# Side-chain swaps in a nanobody against PqqD

The target, coenzyme PQQ synthesis protein D (PqqD) from Micrococcus: MTALRRTHPVAQVLVDDPVCTVVAHVPAGRAVVLQGASEVIWHRLPAAEEPALGASQLAAELAQETGVDVVVLEQQVLDMAADLAEQGLVELL

The starting nanobody: QVQLVETGGGLVQAGGSLRLSCAASGSTSSIFLVGWFRQAPGKEREFVATIRWRRGRTYYADSVKGRFTISRDNGKNMVYLQMHSLKPEDTAIYYCAAFVDVEGRSGILEIYWGQGTQVTVSS

Co-folded model of the target and the binder:
Amino acid sequence: MTALRRTHPVAQVLVDDPVCTVVAHVPAGRAVVLQGASEVIWHRLPAAEEPALGASQLAAELAQETGVDVVVLEQQVLDMAADLAEQGLVELL
Amino acid sequence: QVQLVETGGGLVQAGGSLRLSCAASGSTSSIFLVGWFRQAPGKEREFVATIRWRRGRTYYADSVKGRFTISRDNGKNMVYLQMHSLKPEDTAIYYCAAFVDVEGRSGILEIYWGQGTQVTVSS
Repeated sequence: MTALRRTHPVAQVLVDDPVCTVVAHVPAGRAVVLQGASEVIWHRLPAAEEPALGASQLAAELAQETGVDVVVLEQQVLDMAADLAEQGLVELL
Repeated sequence: QVQLVETGGGLVQAGGSLRLSCAASGSTSSIFLVGWFRQAPGKEREFVATIRWRRGRTYYADSVKGRFTISRDNGKNMVYLQMHSLKPEDTAIYYCAAFVDVEGRSGILEIYWGQGTQVTVSS
């Protein structure tokens, strides 16, 4: 069972033109632009100092709210988490 | 490819005001946004305010809303942080940062940091 948490130090900037969230591991030399599903998932993740959230639990919560199949959502959560972990923004526990 | 120089830091009494400046040079046409971050002793660097480079739309951390204003001087490649109603907890090194869209895509921005300028708010 995979659990997820943001790393630290991270900073984020909410932007509405275009709609996105810009996230950086501070003082890193790169930031990631999150849009759509990745942005939604990111905003659900616990901060580095909070208990990690299970990927299956997050997918179940999103399925309840959206009506999207939980298997599809869990795959999206895991795919996003892997990408962000490569950028140093998320811990996989 | 972007250089940033901060000025305007100093010592100010609580309730006072201070204006920070950030001069951007180099390849500034690809800047997506510029912002101010700050780092207090023993704490992590945190977001303060940003401005969309071309559109001028501004964004603020909750802790500074209503007290700080970020702005850009069209044509001078300058970004300012006007700070009012300063509090001792605003004491920090303030860094200017430019988020740059290298190669025009991909969801990745390069970040260029300034050297920082110290702001000290005395009680």

The site combined largely hydrophobic target strands, including V13, L14, V15, V22, A31 and V33, with loops carrying H8, the acidic pair D16 and D17, and V26 through G29. Target R30 added a positive charge. Numbering runs sequentially along each chain, not by an antibody scheme.

All structures were models, and every effect on binding was predicted from them rather than measured. Each variant carried one swap in the binder and was compared with the current lead, initially the starting nanobody.

## R55P

R55P, in CDR2, performed about as well as the start in silico and was not kept. Arginine had formed a salt bridge with target D17, which proline only grazed, suggesting that the bridge contributed little overall.

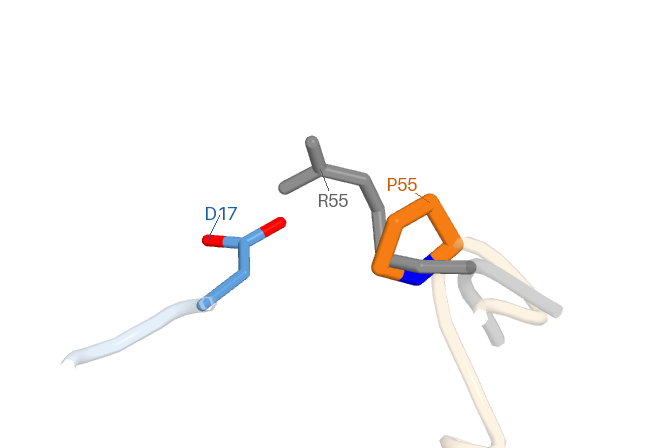
R55P beside target D17, with the old side chain gray, the new one orange and target residues blue, as in all close-ups. Dashes in these pictures mark polar contacts in a single prediction; the description keeps to bonds found in a majority of the models.

## R55N

R55N outperformed the start in silico and became the current lead. Asparagine replaced the salt bridge with a hydrogen bond to target D17. Binder F32 also gained contact with target V15, while binder L33 and F37 met target V13 and V26, respectively. A short polar side chain may have let the hydrophobic surfaces settle together while still engaging the acidic loop.

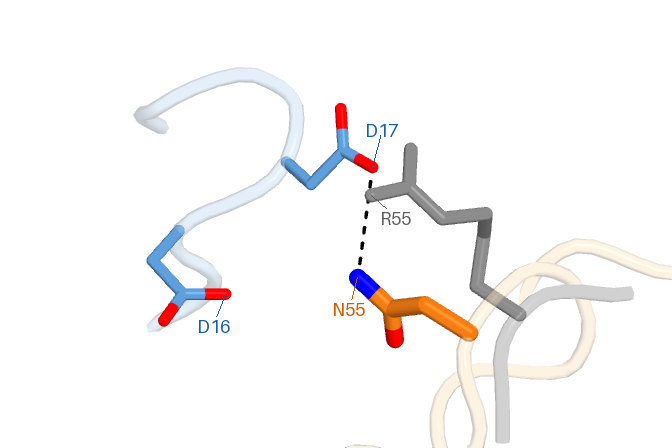
R55N with target D16 and D17.

## R57K

The CDR2 swap R57K made no real difference in silico. Lysine preserved arginine's salt bridge to target D16, as expected of another long, positive side chain. A new hydrogen bond from binder W113 to the target P27 backbone brought no evident benefit.

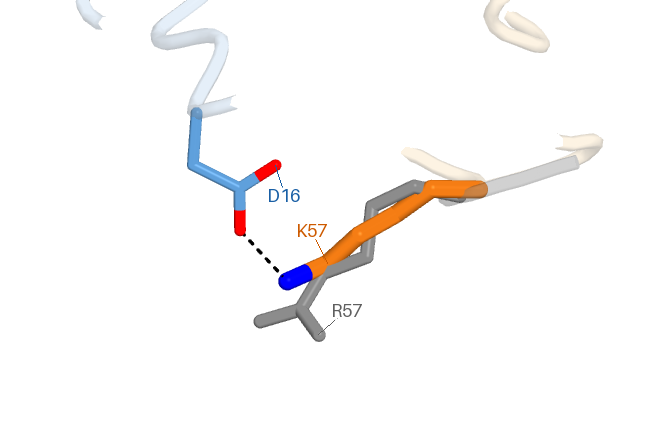
R57K with target D16.

## R52L

With R52L, also in CDR2, the variant underperformed in silico. Arginine had donated a hydrogen bond to the target D17 backbone, whereas leucine's side chain could not and only brushed target V15 and D17. Binder F32 lost its packing against target V15 and P18, and binder L33 lost target V13, so the cost may have come from this wider loosening.

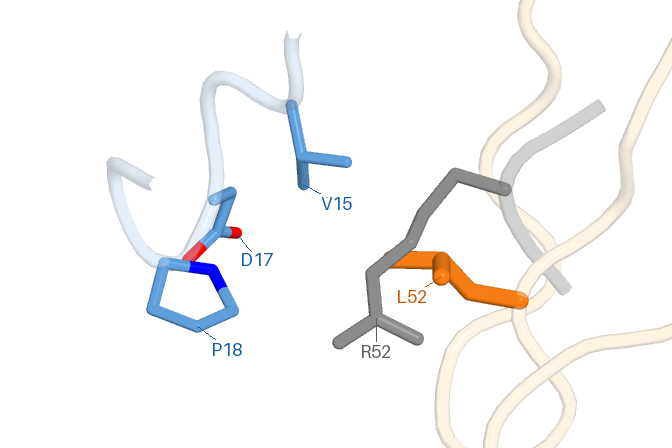
R52L with target V15, D17 and P18.

## L33I

L33I, in CDR1, came out level with the current lead in silico. Leucine had touched target V13 and V22, while isoleucine kept only V13. New contacts from binder F32 to target C20 and binder N55 to target D16 may have compensated.

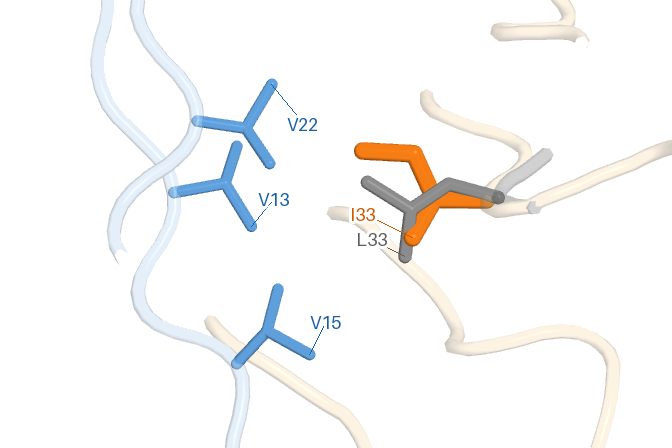
L33I with target V13, V15 and V22.

## Y59R

Computed performance was little changed by Y59R in CDR2. Tyrosine had lain across target V13, L14 and V15, but arginine retained only L14. Binder L33 also lost target V13, while binder W113 gained its bond to the target P27 backbone. The aromatic ring appeared dispensable.

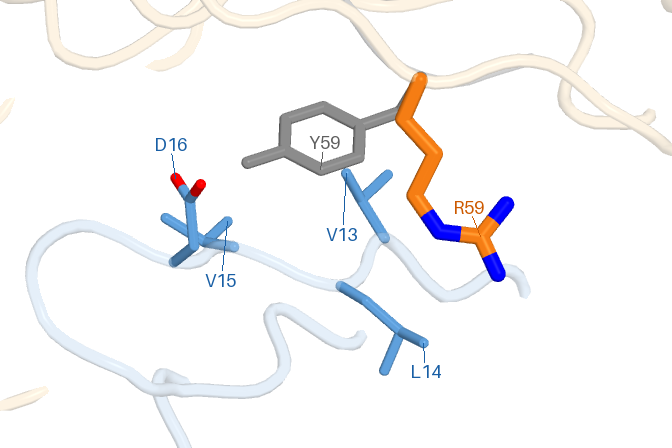
Y59R with target V13, L14, V15 and D16.

## I111H

I111H, in CDR3, underperformed by a wide margin in silico. Isoleucine had nestled against target G29, R30 and A31, with a main-chain hydrogen bond to G29. The histidine variant could not be placed reliably on the target. Its flat, polar ring probably suited this close, nonpolar fit poorly.

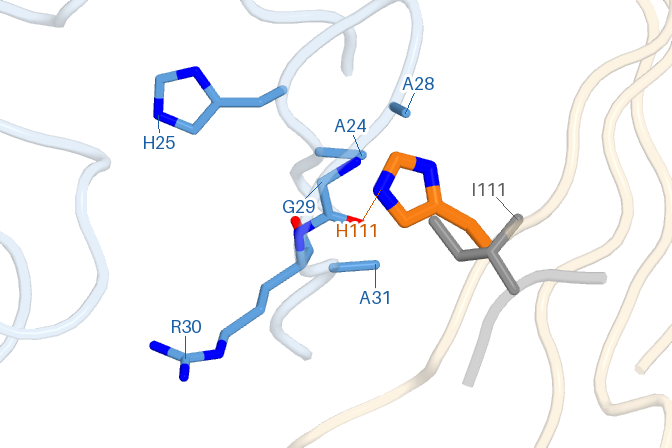
I111H with target A24, H25, A28, G29, R30 and A31.

## L109Y

The CDR3 variant L109Y also badly underperformed in silico. Leucine had rested against target V22 and V33 while its backbone hydrogen-bonded to that of target A31. With tyrosine, the model found no dependable binding arrangement, perhaps because the larger ring disturbed that pairing.

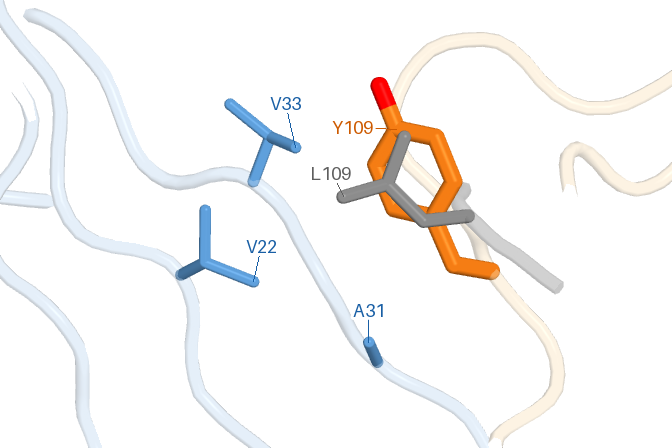
L109Y with target V22, A31 and V33.

## R54T

R54T, in CDR2, roughly matched the current lead in silico. Arginine's salt bridge to target D17 disappeared, and threonine made no consistent target contact. Surface salt bridges compete with water, which could explain why this one mattered so little.

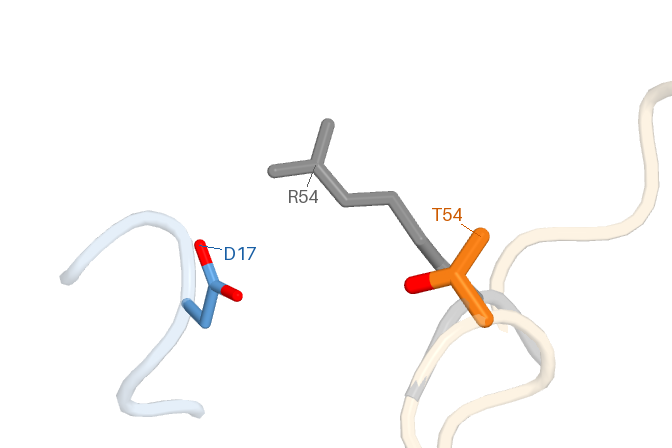
R54T with target D17.

## L109F

L109F heavily underperformed the current lead in silico. Leucine's fit against target V22 and V33 gave way to an uncertain complex. Since phenylalanine lacks tyrosine's hydroxyl, that group alone was unlikely to explain the earlier result, and ring size or shape seemed a likelier problem.

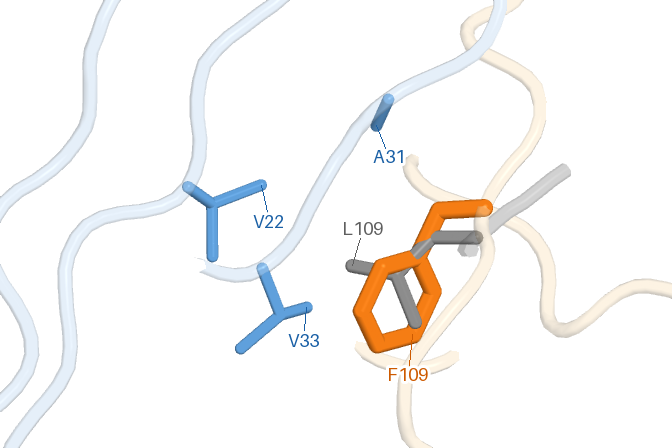
L109F with target V22, A31 and V33.

## R57S

R57S outperformed the current lead in silico and was carried forward alongside R55N. Serine traded the salt bridge to target D16 for a hydrogen bond, and binder N55 gained a bond to the same aspartate. Given that lysine had changed little, shortening the side chain plausibly helped both polar groups approach D16.

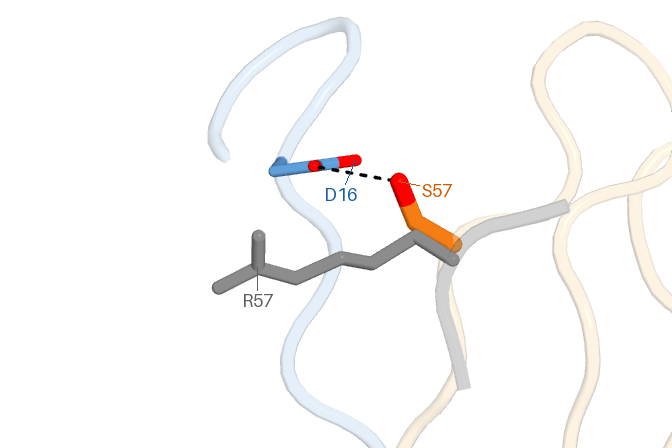
R57S with target D16.

## Y59W

Y59W left computed performance essentially unchanged. Tryptophan covered target V13 and L14, just as tyrosine did in the current lead, and binder W113 picked up the target P27 backbone bond. The larger ring reached no additional target residue.

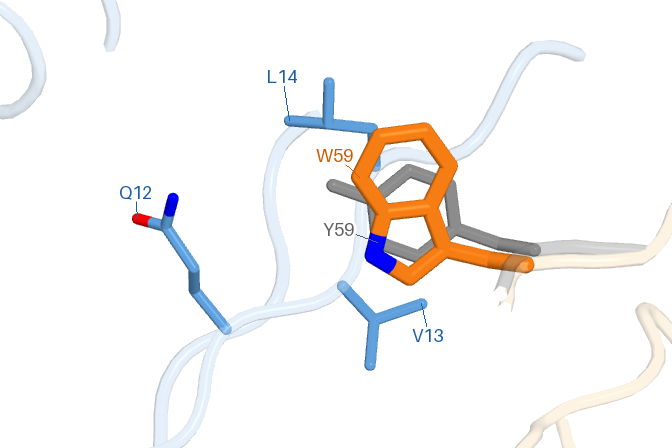
Y59W with target Q12, V13 and L14.

## L109R

In silico, L109R underperformed severely. No trustworthy pose remained to show what replaced leucine's contacts with target V22, A31 and V33. A long, charged side chain was probably hard to accommodate on this hydrophobic patch.

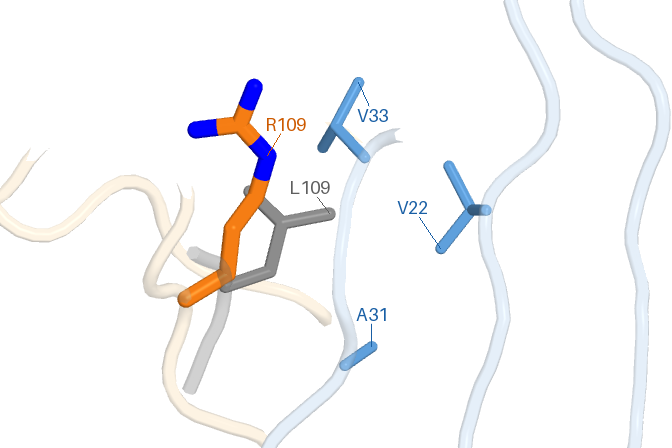
L109R, laid onto the earlier design's pose, with target V22, A31 and V33.

## R52T

R52T held about even with the current lead in silico. Threonine gave up the bond to the target D17 backbone and only skimmed target V15. Binder N55 shifted from target D16 to D17, binder F32 gained target C20, and binder L33 lost target V15 and V22. Arginine's bond thus seemed replaceable, although the contacts did not clearly explain why threonine fared better than leucine had in an earlier lead.

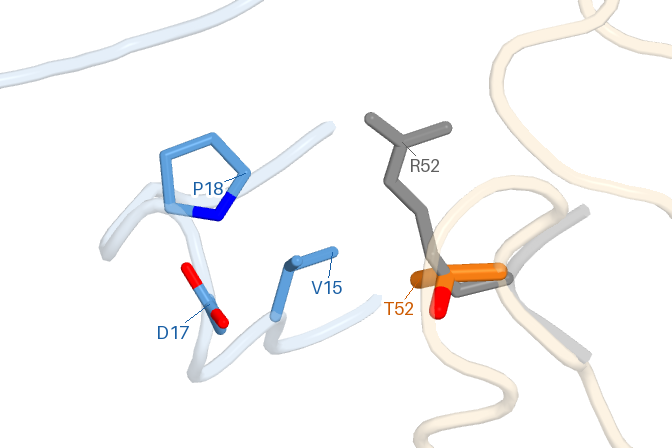
R52T with target V15, D17 and P18.

## N55R

Restoring arginine with N55R made the variant underperform sharply in silico. It exchanged asparagine's hydrogen bond to target D16 for packing and a salt bridge with target D17. Meanwhile, binder F32 and L33 both lost target V15, and L33 also lost target V22. This mirrored R55N and supported the inference that arginine here came at the expense of nearby hydrophobic packing.

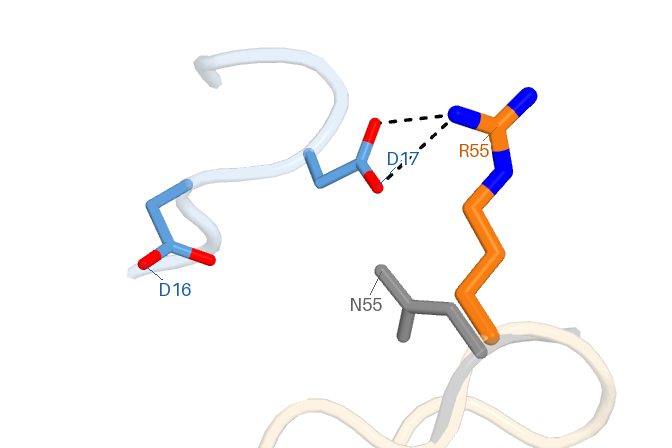
N55R with target D16 and D17.

## L109S

L109S fell far short too, underperforming in silico. Serine was too small and polar to replace leucine against target V22 and V33, and the complex could not be modelled with confidence. Together with the aromatic and arginine variants, this suggested that the position needed both hydrophobicity and a suitable shape.

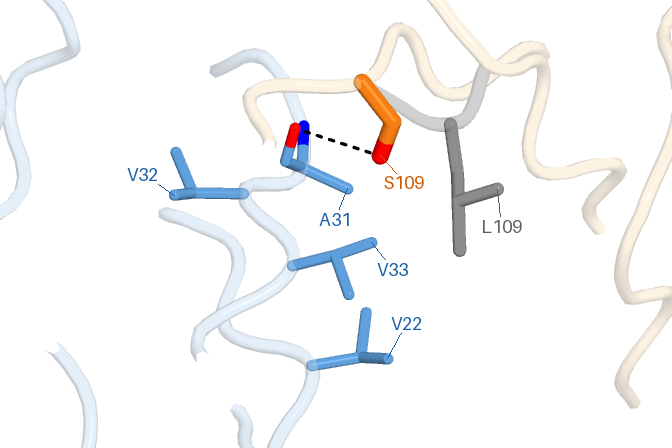
L109S with target V22, A31, V32 and V33.

## E110H

E110H, in CDR3, was about neutral in silico. Glutamate's salt bridge to target R30 gave way to glancing contact with target G29 and R30, while binder W113 gained the target P27 backbone bond. Unlike its hydrophobic neighbors, this position seemed not to depend on its original side chain.

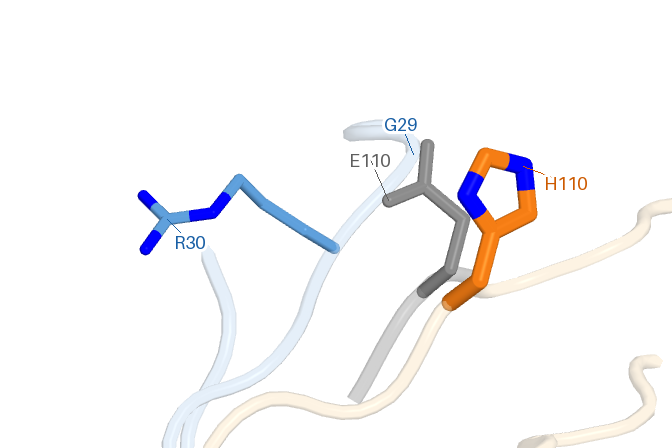
E110H with target G29 and R30.

## G107D

The CDR3 swap G107D outperformed the current lead in silico and took its place. Aspartate kept glycine's main-chain hydrogen bond to target V33. Binder W113 gained the target P27 backbone bond, while binder L33 lost target V22 and binder E110 lost its bridge to target R30. These contacts did not explain the gain, since the W113 bond had also appeared in neutral variants. Aspartate may have steadied the loop relative to flexible glycine.

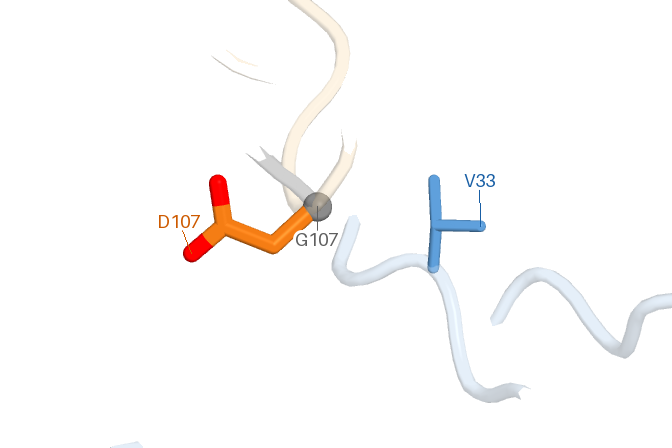
G107D with target V33.

## D107E

D107E underperformed in silico, so aspartate stayed. The main-chain bond to target V33 persisted. Binder L33 regained target V22 and binder I108 met target V32, but binder W113 lost the target P27 backbone bond. Both side chains were acidic, so length or backbone preference probably mattered more than charge alone.

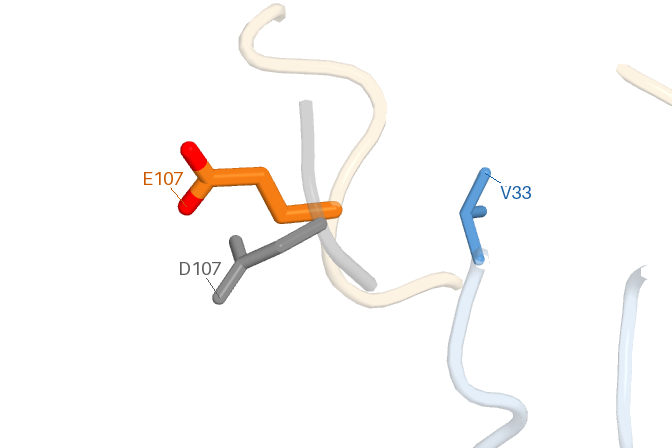
D107E with target V33.

## The final design

The best design combined R55N, R57S and G107D. It far outperformed the start in silico, with a confidently modelled interface.

Its sequence: QVQLVETGGGLVQAGGSLRLSCAASGSTSSIFLVGWFRQAPGKEREFVATIRWRNGSTYYADSVKGRFTISRDNGKNMVYLQMHSLKPEDTAIYYCAAFVDVEGRSDILEIYWGQGTQVTVSS

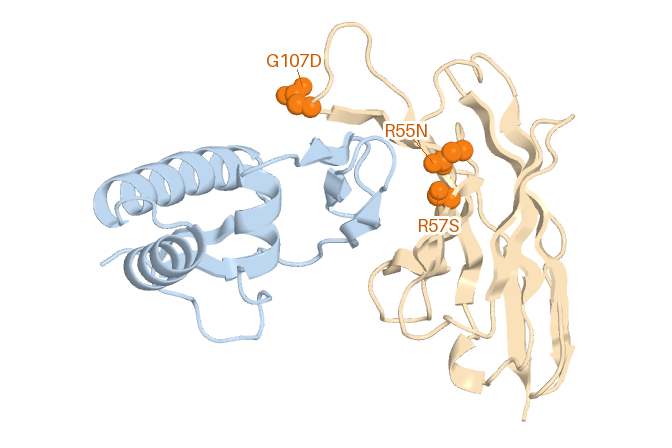
The final complex, with the target pale blue, the binder pale orange and side chains that differ from the start as orange spheres.

## What PqqD wanted from a binder

The predictions favored a CDR3 running along the target's edge, with binder positions 107, 109 and 111 making backbone bonds to target V33, A31 and G29. Leucine at 109 and isoleucine at 111 appeared to anchor it. Aromatic, arginine or serine side chains at 109 and histidine at 111 were the clearest things to avoid. At 107, aspartate was preferred to glycine or glutamate.

Binder F32, L33, F47, T50 and Y59 covered the target V13 to V15 strand, with some freedom at 33 and 59. Binder F37, F99 and W113 added further packing but were never varied.

At the target's acidic loop, the predictions favored short, neutral hydrogen-bonding side chains, N55 and S57, over arginines. Binder position 52 accepted arginine or threonine, but leucine was disfavored. Salt bridges from binder 54 and 110 appeared optional, so the models rewarded hydrophobic fit and short polar contacts more than pairing every target charge.